# Editing a minibinder against 6-carboxy-5,6,7,8-tetrahydropterin synthase

The target is 6-carboxy-5,6,7,8-tetrahydropterin synthase from Pseudonocardiaceae.

Target sequence: MPHKITVEHSFESGHRLPHLGGKCVNLHGHSWSTAVTVSAPELSPEVTVVEFGALKVGLRRWIDEHLDHATMLGARDRLIEPLIAEGSRVFCFGVERPADVAEHFGQGLPWPTVEAVAVLLGRVAESVLAGLPRSDGARVERVLVRETRLNTAVYEPSVPR

Starting binder: NKKEKKMKELKEIFEEALEELQKAFEKYMKTGFSDEELFKEFKKKAKDARMARVFVVLEALNQ

All structures and binding changes here were computed, and none was measured.

## F42H/R53M/V57I

These edits sat on binder helix 2, where F42 touched target E65 and H66, R53 touched target I84 and A99, and V57 touched target E81, I84 and A85.

When they were introduced into the starting design, the initial reference, predicted binding declined sharply. The variant could not be placed reliably. Isoleucine may have crowded the valine's site, but the other edits are equally suspect.

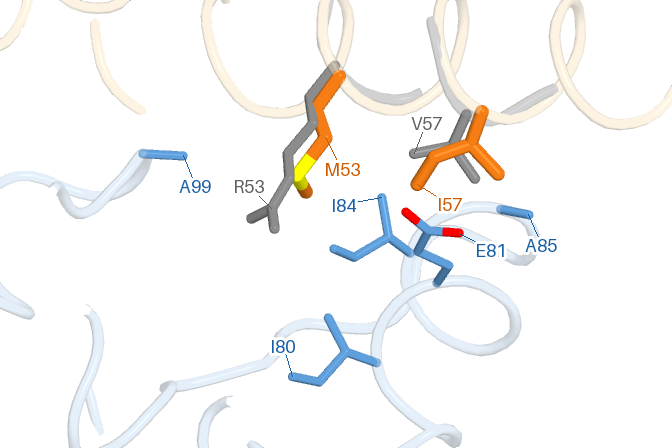
V57I and R53M on the reference pose near target E81, I84, A85 and A99, with old side chains gray, new ones orange and target residues blue. Here and below, any dashes link polar atoms that lie close in one sampled model; the discussion ignores those that don't recur across predictions.

## L18W/F33R

L18, on helix 1, rested against target A99. F33, in the loop between the helices, lay against target G58, W62, F105 and V128.

With these edits, the complex was predicted to be far less stable, and its arrangement was uncertain. Putting a charge into a hydrophobic pocket is the likelier problem, though the bulky tryptophan could have contributed.

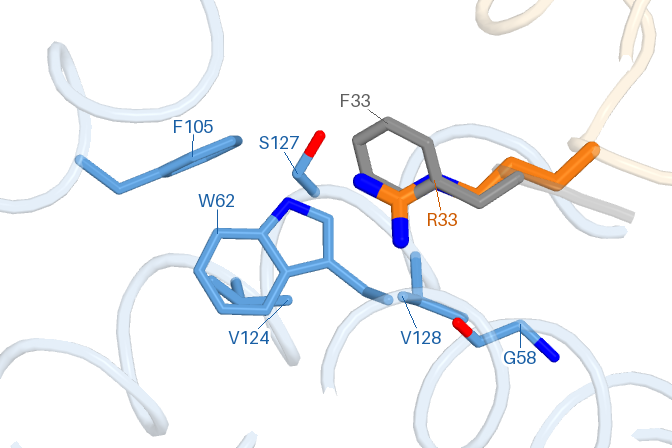
F33R on the reference pose, near target G58, W62, F105 and V128.

## F33L/S34Y

Both edits were in the loop, where F33 occupied that pocket and S34 made a backbone hydrogen bond to target R61.

The pair was computed to be strongly unfavorable for binding, leaving no dependable pose. Leucine is hydrophobic but may fill the pocket poorly, and tyrosine may have disturbed the loop.

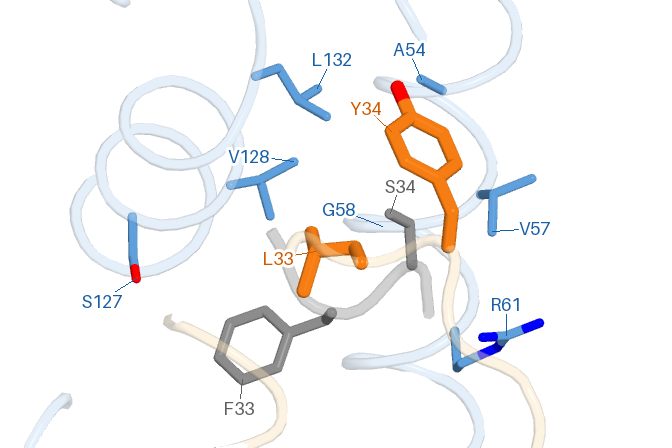
F33L and S34Y on the reference pose, near target G58, R61 and V128.

## Y28F/F39I

Y28 on helix 1 and F39 on helix 2 both leaned against target R61.

In the prediction, these edits made the binder bind much worse, with no clear placement. One removed a hydroxyl and the other a flat ring suited to lying along arginine, but the old contacts do not explain so large a loss.

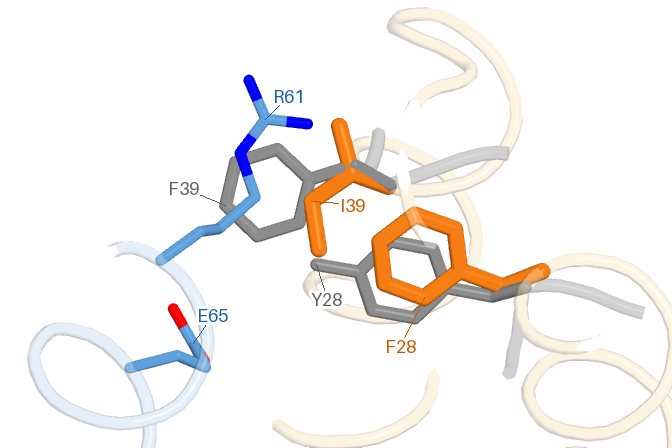
F39I and Y28F on the reference pose, beside target R61 and E65.

## K43F/R50Y

On helix 2, K43 touched target E65, while R50 lay against target R89 despite their like charges.

All told, this variant was expected to bind far more weakly, and its pose was unresolved. Any relief of repulsion may have been outweighed by losing flexible, positive side chains near the acidic target E65.

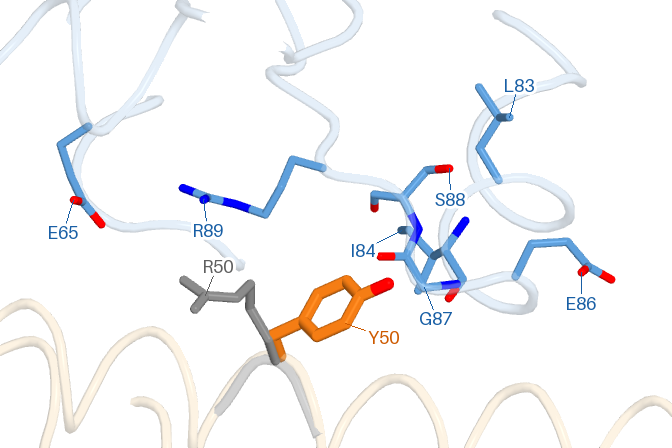
R50Y on the reference pose, near target E65, I84 and R89.

## F14W/F25M/V57K

On helix 1, F14 grazed target A99 and F25 covered target V101, A102 and H104. V57, on helix 2, met target E81, I84 and A85.

This binder was a much weaker predicted hit than the reference and found no convincing pose. Methionine may have covered less hydrophobic surface, and lysine may suit target I84 and A85 poorly.

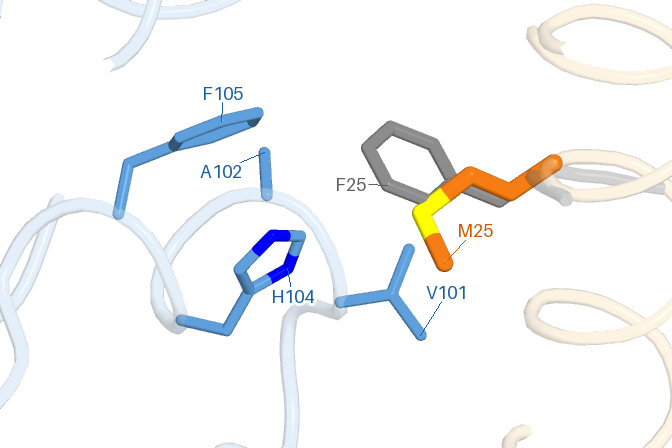
F25M on the reference pose, near target V101, A102, H104 and F105.

## A46L/A60K

Neither of these helix 2 alanines had a steady contact with the target.

When the edits were introduced, predicted binding improved, and the variant became the reference. L46 reached target E65, K60 formed a salt bridge with target E81, and binder K43 gained one with target E65. Longer side chains apparently bridged gaps that alanine could not, outweighing lost contacts from binder F25, Y28 and F42 to target H104, R61 and E65, respectively.

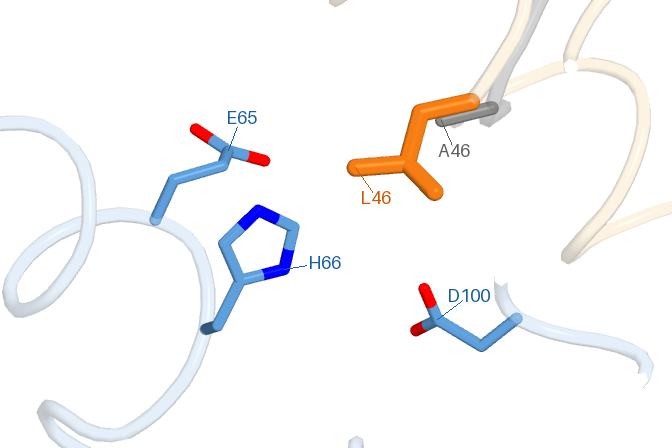
A46L near target E65, H66 and D100.

## M29Q/L58R

M29, on helix 1, only brushed target F105 and S127. L58, on helix 2, sat against target A85.

With these edits, the modelled complex was more stable, so both were carried forward. Q29 hydrogen-bonded to target S127, while R58 kept the contact with target A85 and added a hydrogen bond to its backbone. Both bonds need polar groups the old side chains lacked, which plausibly offset binder L46 and R50 losing contacts with target E65.

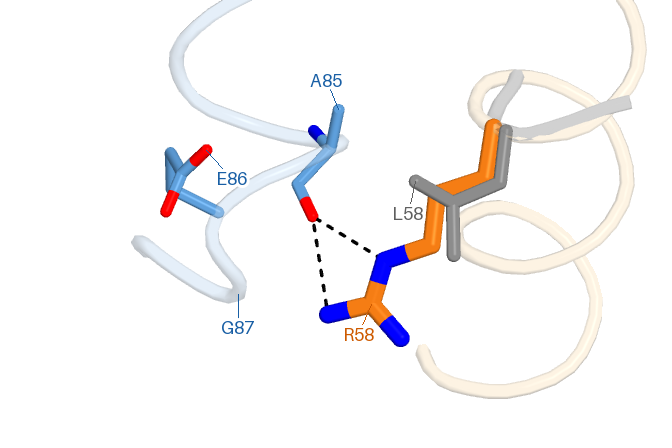
L58R beside target A85, E86 and G87.

## Y28E/L61D

By now Y28 on helix 1 made only slight contact with target R61, as did L61 on helix 2 with target E81, P82 and A85.

The pair was predicted to be highly unfavorable for binding, and no trustworthy pose emerged. Aspartate could repel target E81, and it also favors helices less than leucine does.

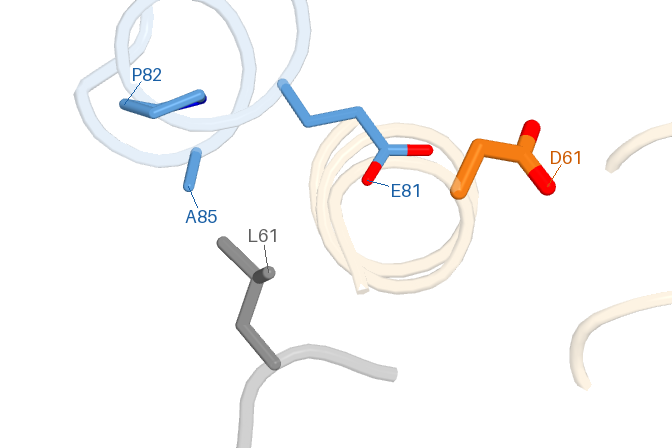
L61D on the reference pose, near target E81, P82 and A85.

## F25L/F39E/K60A

F25 on helix 1 touched target V101 and H104. On helix 2, F39 touched target R61 and E65, and K60 paired with target E81.

These edits made the binder bind far worse in the model, which could not settle on a pose. Shrinking F25, placing an acid near target E65 and truncating K60 could each have hurt.

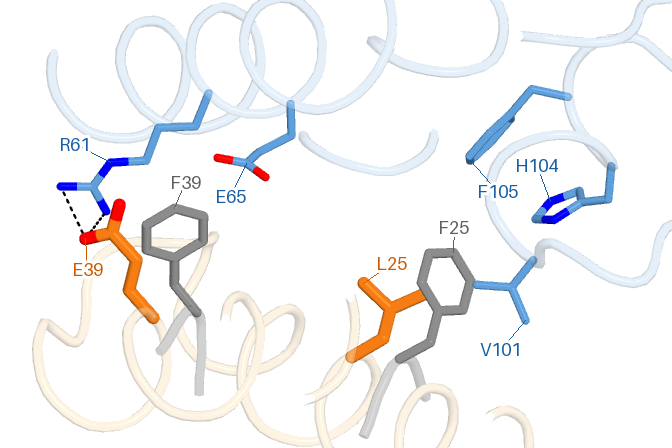
F39E and F25L near target R61, E65, V101 and H104.

## F39R/F42Y

On helix 2, F39 lay against target R61 and E65, and F42 against target H66.

Overall, the variant was predicted to bind about as well, and the reference stayed. R39 formed a salt bridge with target E65 but sat close to the positive target R61, effects that may have cancelled. Y42 added a hydrogen bond to target H66, and binder F25 reached target F105.

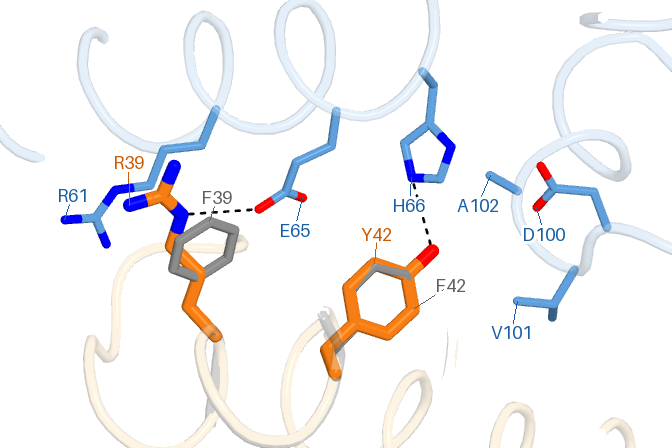
F42Y and F39R near target R61, E65 and H66.

## G32L/F42Y

G32, in the loop, skimmed target G58, S127, V128, G131 and L132. F42, on helix 2, touched target H66.

This binder was a weaker predicted hit than the reference. L32 met target L132 and P133, and Y42 and Y28 hydrogen-bonded to target H66 and R61, respectively. However, binder L21, Q22 and F25 all lost target V101. Since F42Y was tolerated alongside F39R, I suspect the leucine shifted helix 1.

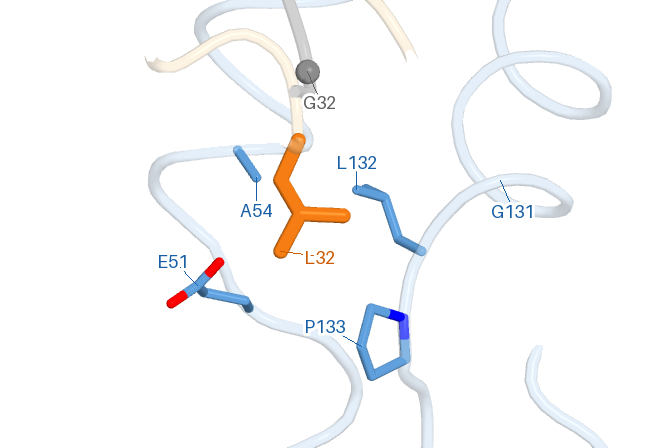
G32L near target G131, L132 and P133, with the old binder laid onto the new pose.

## L18F/E36D/F42Q

L18 on helix 1 touched target A99. On helix 2, E36 formed a salt bridge with target R61, and F42 touched target H66.

Introducing these edits improved predicted binding, giving a new reference. F18 spread across target A99, D100 and V101, D36 kept the salt bridge, and Q42 hydrogen-bonded to target E65. Binder F25 gained target A102 and F105, and L46 regained target E65, while Q22, F39 and K43 lost contacts. Broader aromatic coverage and a polar partner for the glutamate may both have helped.

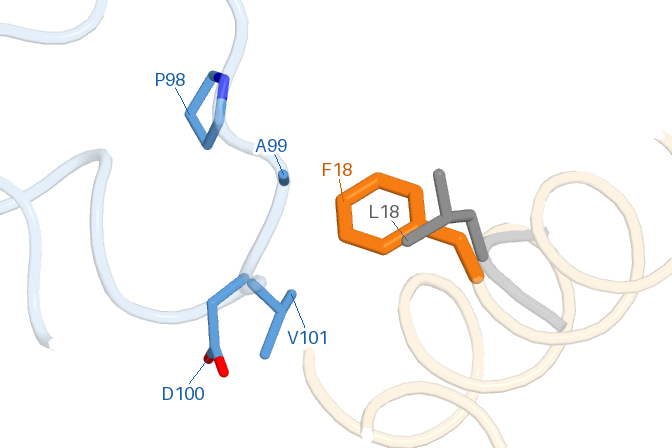
L18F beside target P98, A99, D100 and V101.

## R50I/V54I

Both sat on helix 2. Still close to target R89, R50 now hydrogen-bonded to target H66 and the E65 backbone and formed a salt bridge with target D100. V54 grazed target I84 and A85.

With these edits, the computed complex was much less stable and had no reliable pose. Isoleucine can make none of the arginine's polar bonds, the likeliest explanation, although V54I was not tested separately.

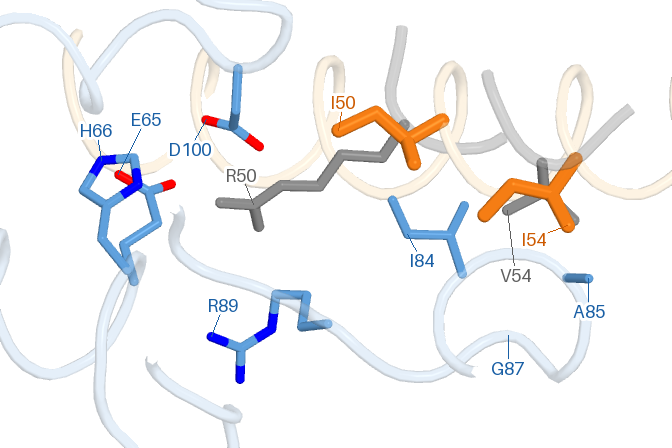
R50I and V54I on the reference pose, near target E65, H66, I84, R89 and D100.

## T31Q/L46A/K60H

T31, on helix 1, lightly touched target G131 and L132. On helix 2, L46 lay against target E65 and H66, and K60 paired with target E81.

The combination was strongly unfavorable for predicted binding, and the placement became uncertain. It undid both edits of A46L/A60K, so the loss of their reach is a reasonable guess at the cause.

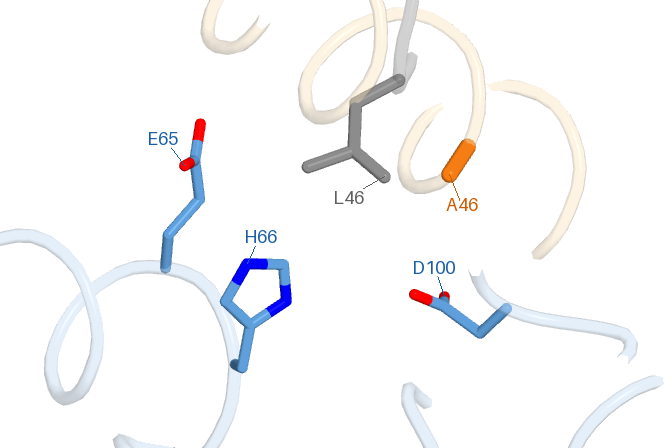
L46A on the reference pose, near target E65, H66 and D100.

## K43I/K60M

On helix 2, K43 only just reached target E65, while K60 held its salt bridge with target E81.

These edits made the binder bind no differently in the prediction, and were not kept. I43 rested against target E65 and M60 against target E81, while binder Q42 lost its hydrogen bond. Nonpolar contact may have compensated, so the charge at binder position 60 appears dispensable in this setting.

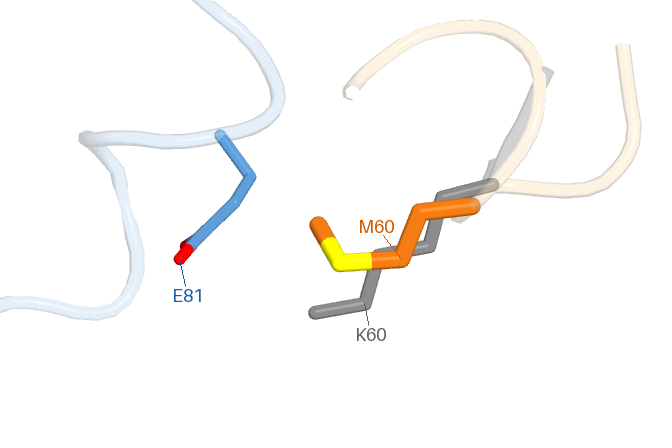
K60M beside target E81.

## F14H/K30M/L61F

On helix 1, F14 touched target A99 and K30 skimmed target G131. L61, on helix 2, touched target E81.

All told, the variant was expected to bind about as strongly, leaving the reference unchanged. F61 covered target E81, P82 and A85, while H14 and M30 made only faint contact. Binder F18 and L21 lost target V101, and R50 lost its hydrogen bond to target H66, so gains and losses probably balanced.

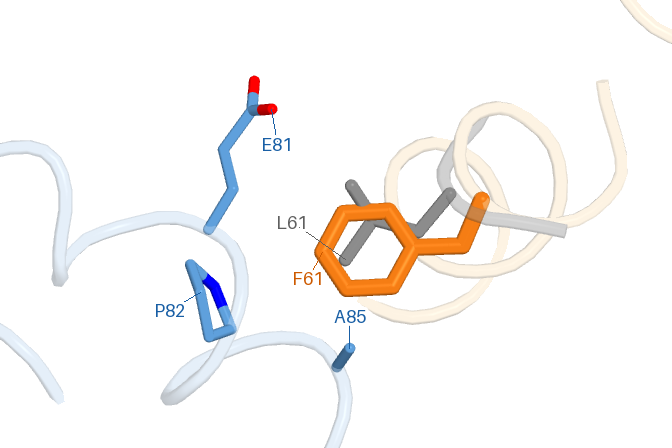
L61F beside target E81, P82 and A85.

## The overall best design

The best design carried L18F/M29Q/E36D/F42Q/A46L/L58R/A60K. It had a confidently modelled interface and was predicted to bind far better than the start.

Final sequence: NKKEKKMKELKEIFEEAFEELQKAFEKYQKTGFSDDELFKEQKKKLKDARMARVFVVREKLNQ

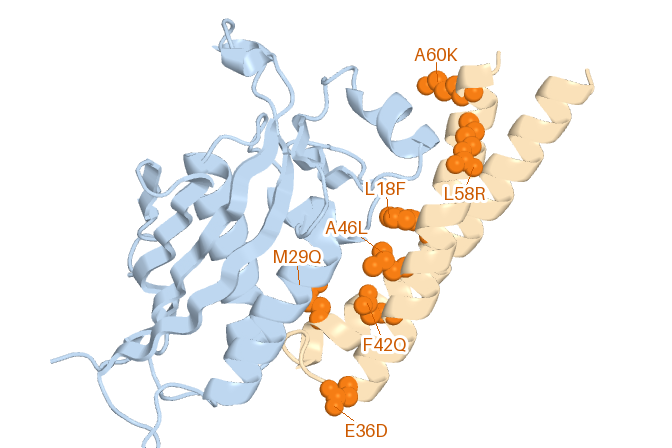
The whole final complex, with the target pale blue, the binder pale orange and side chains that differ from the start as orange spheres.

## What this target wants

Edits always came in groups, so single-position preferences are inferences. The predictions favor aromatic binder residues on the hydrophobic patches: F18 and F25 over target A99 to F105, supported by L21, and F33 against target G58, W62, F105 and V128. On helix 2, they favor L46 against target E65 and H66, with R53 and V57 retained against target I84.

Around these, they favor matched polar partners: binder Q29 for target S127, an acid at binder 36 for target R61, Q42 for target E65, R50 for target E65, H66 and D100, and R58 for the target A85 backbone. Binder position 60 seems to need a long side chain reaching target E81, either lysine or methionine.

The predictions argue against replacing binder F25, F33, R50 or V57, shortening L46 or K60, adding bulk at G32, or putting acids at binder positions 39 and 61, beside target E65 and E81.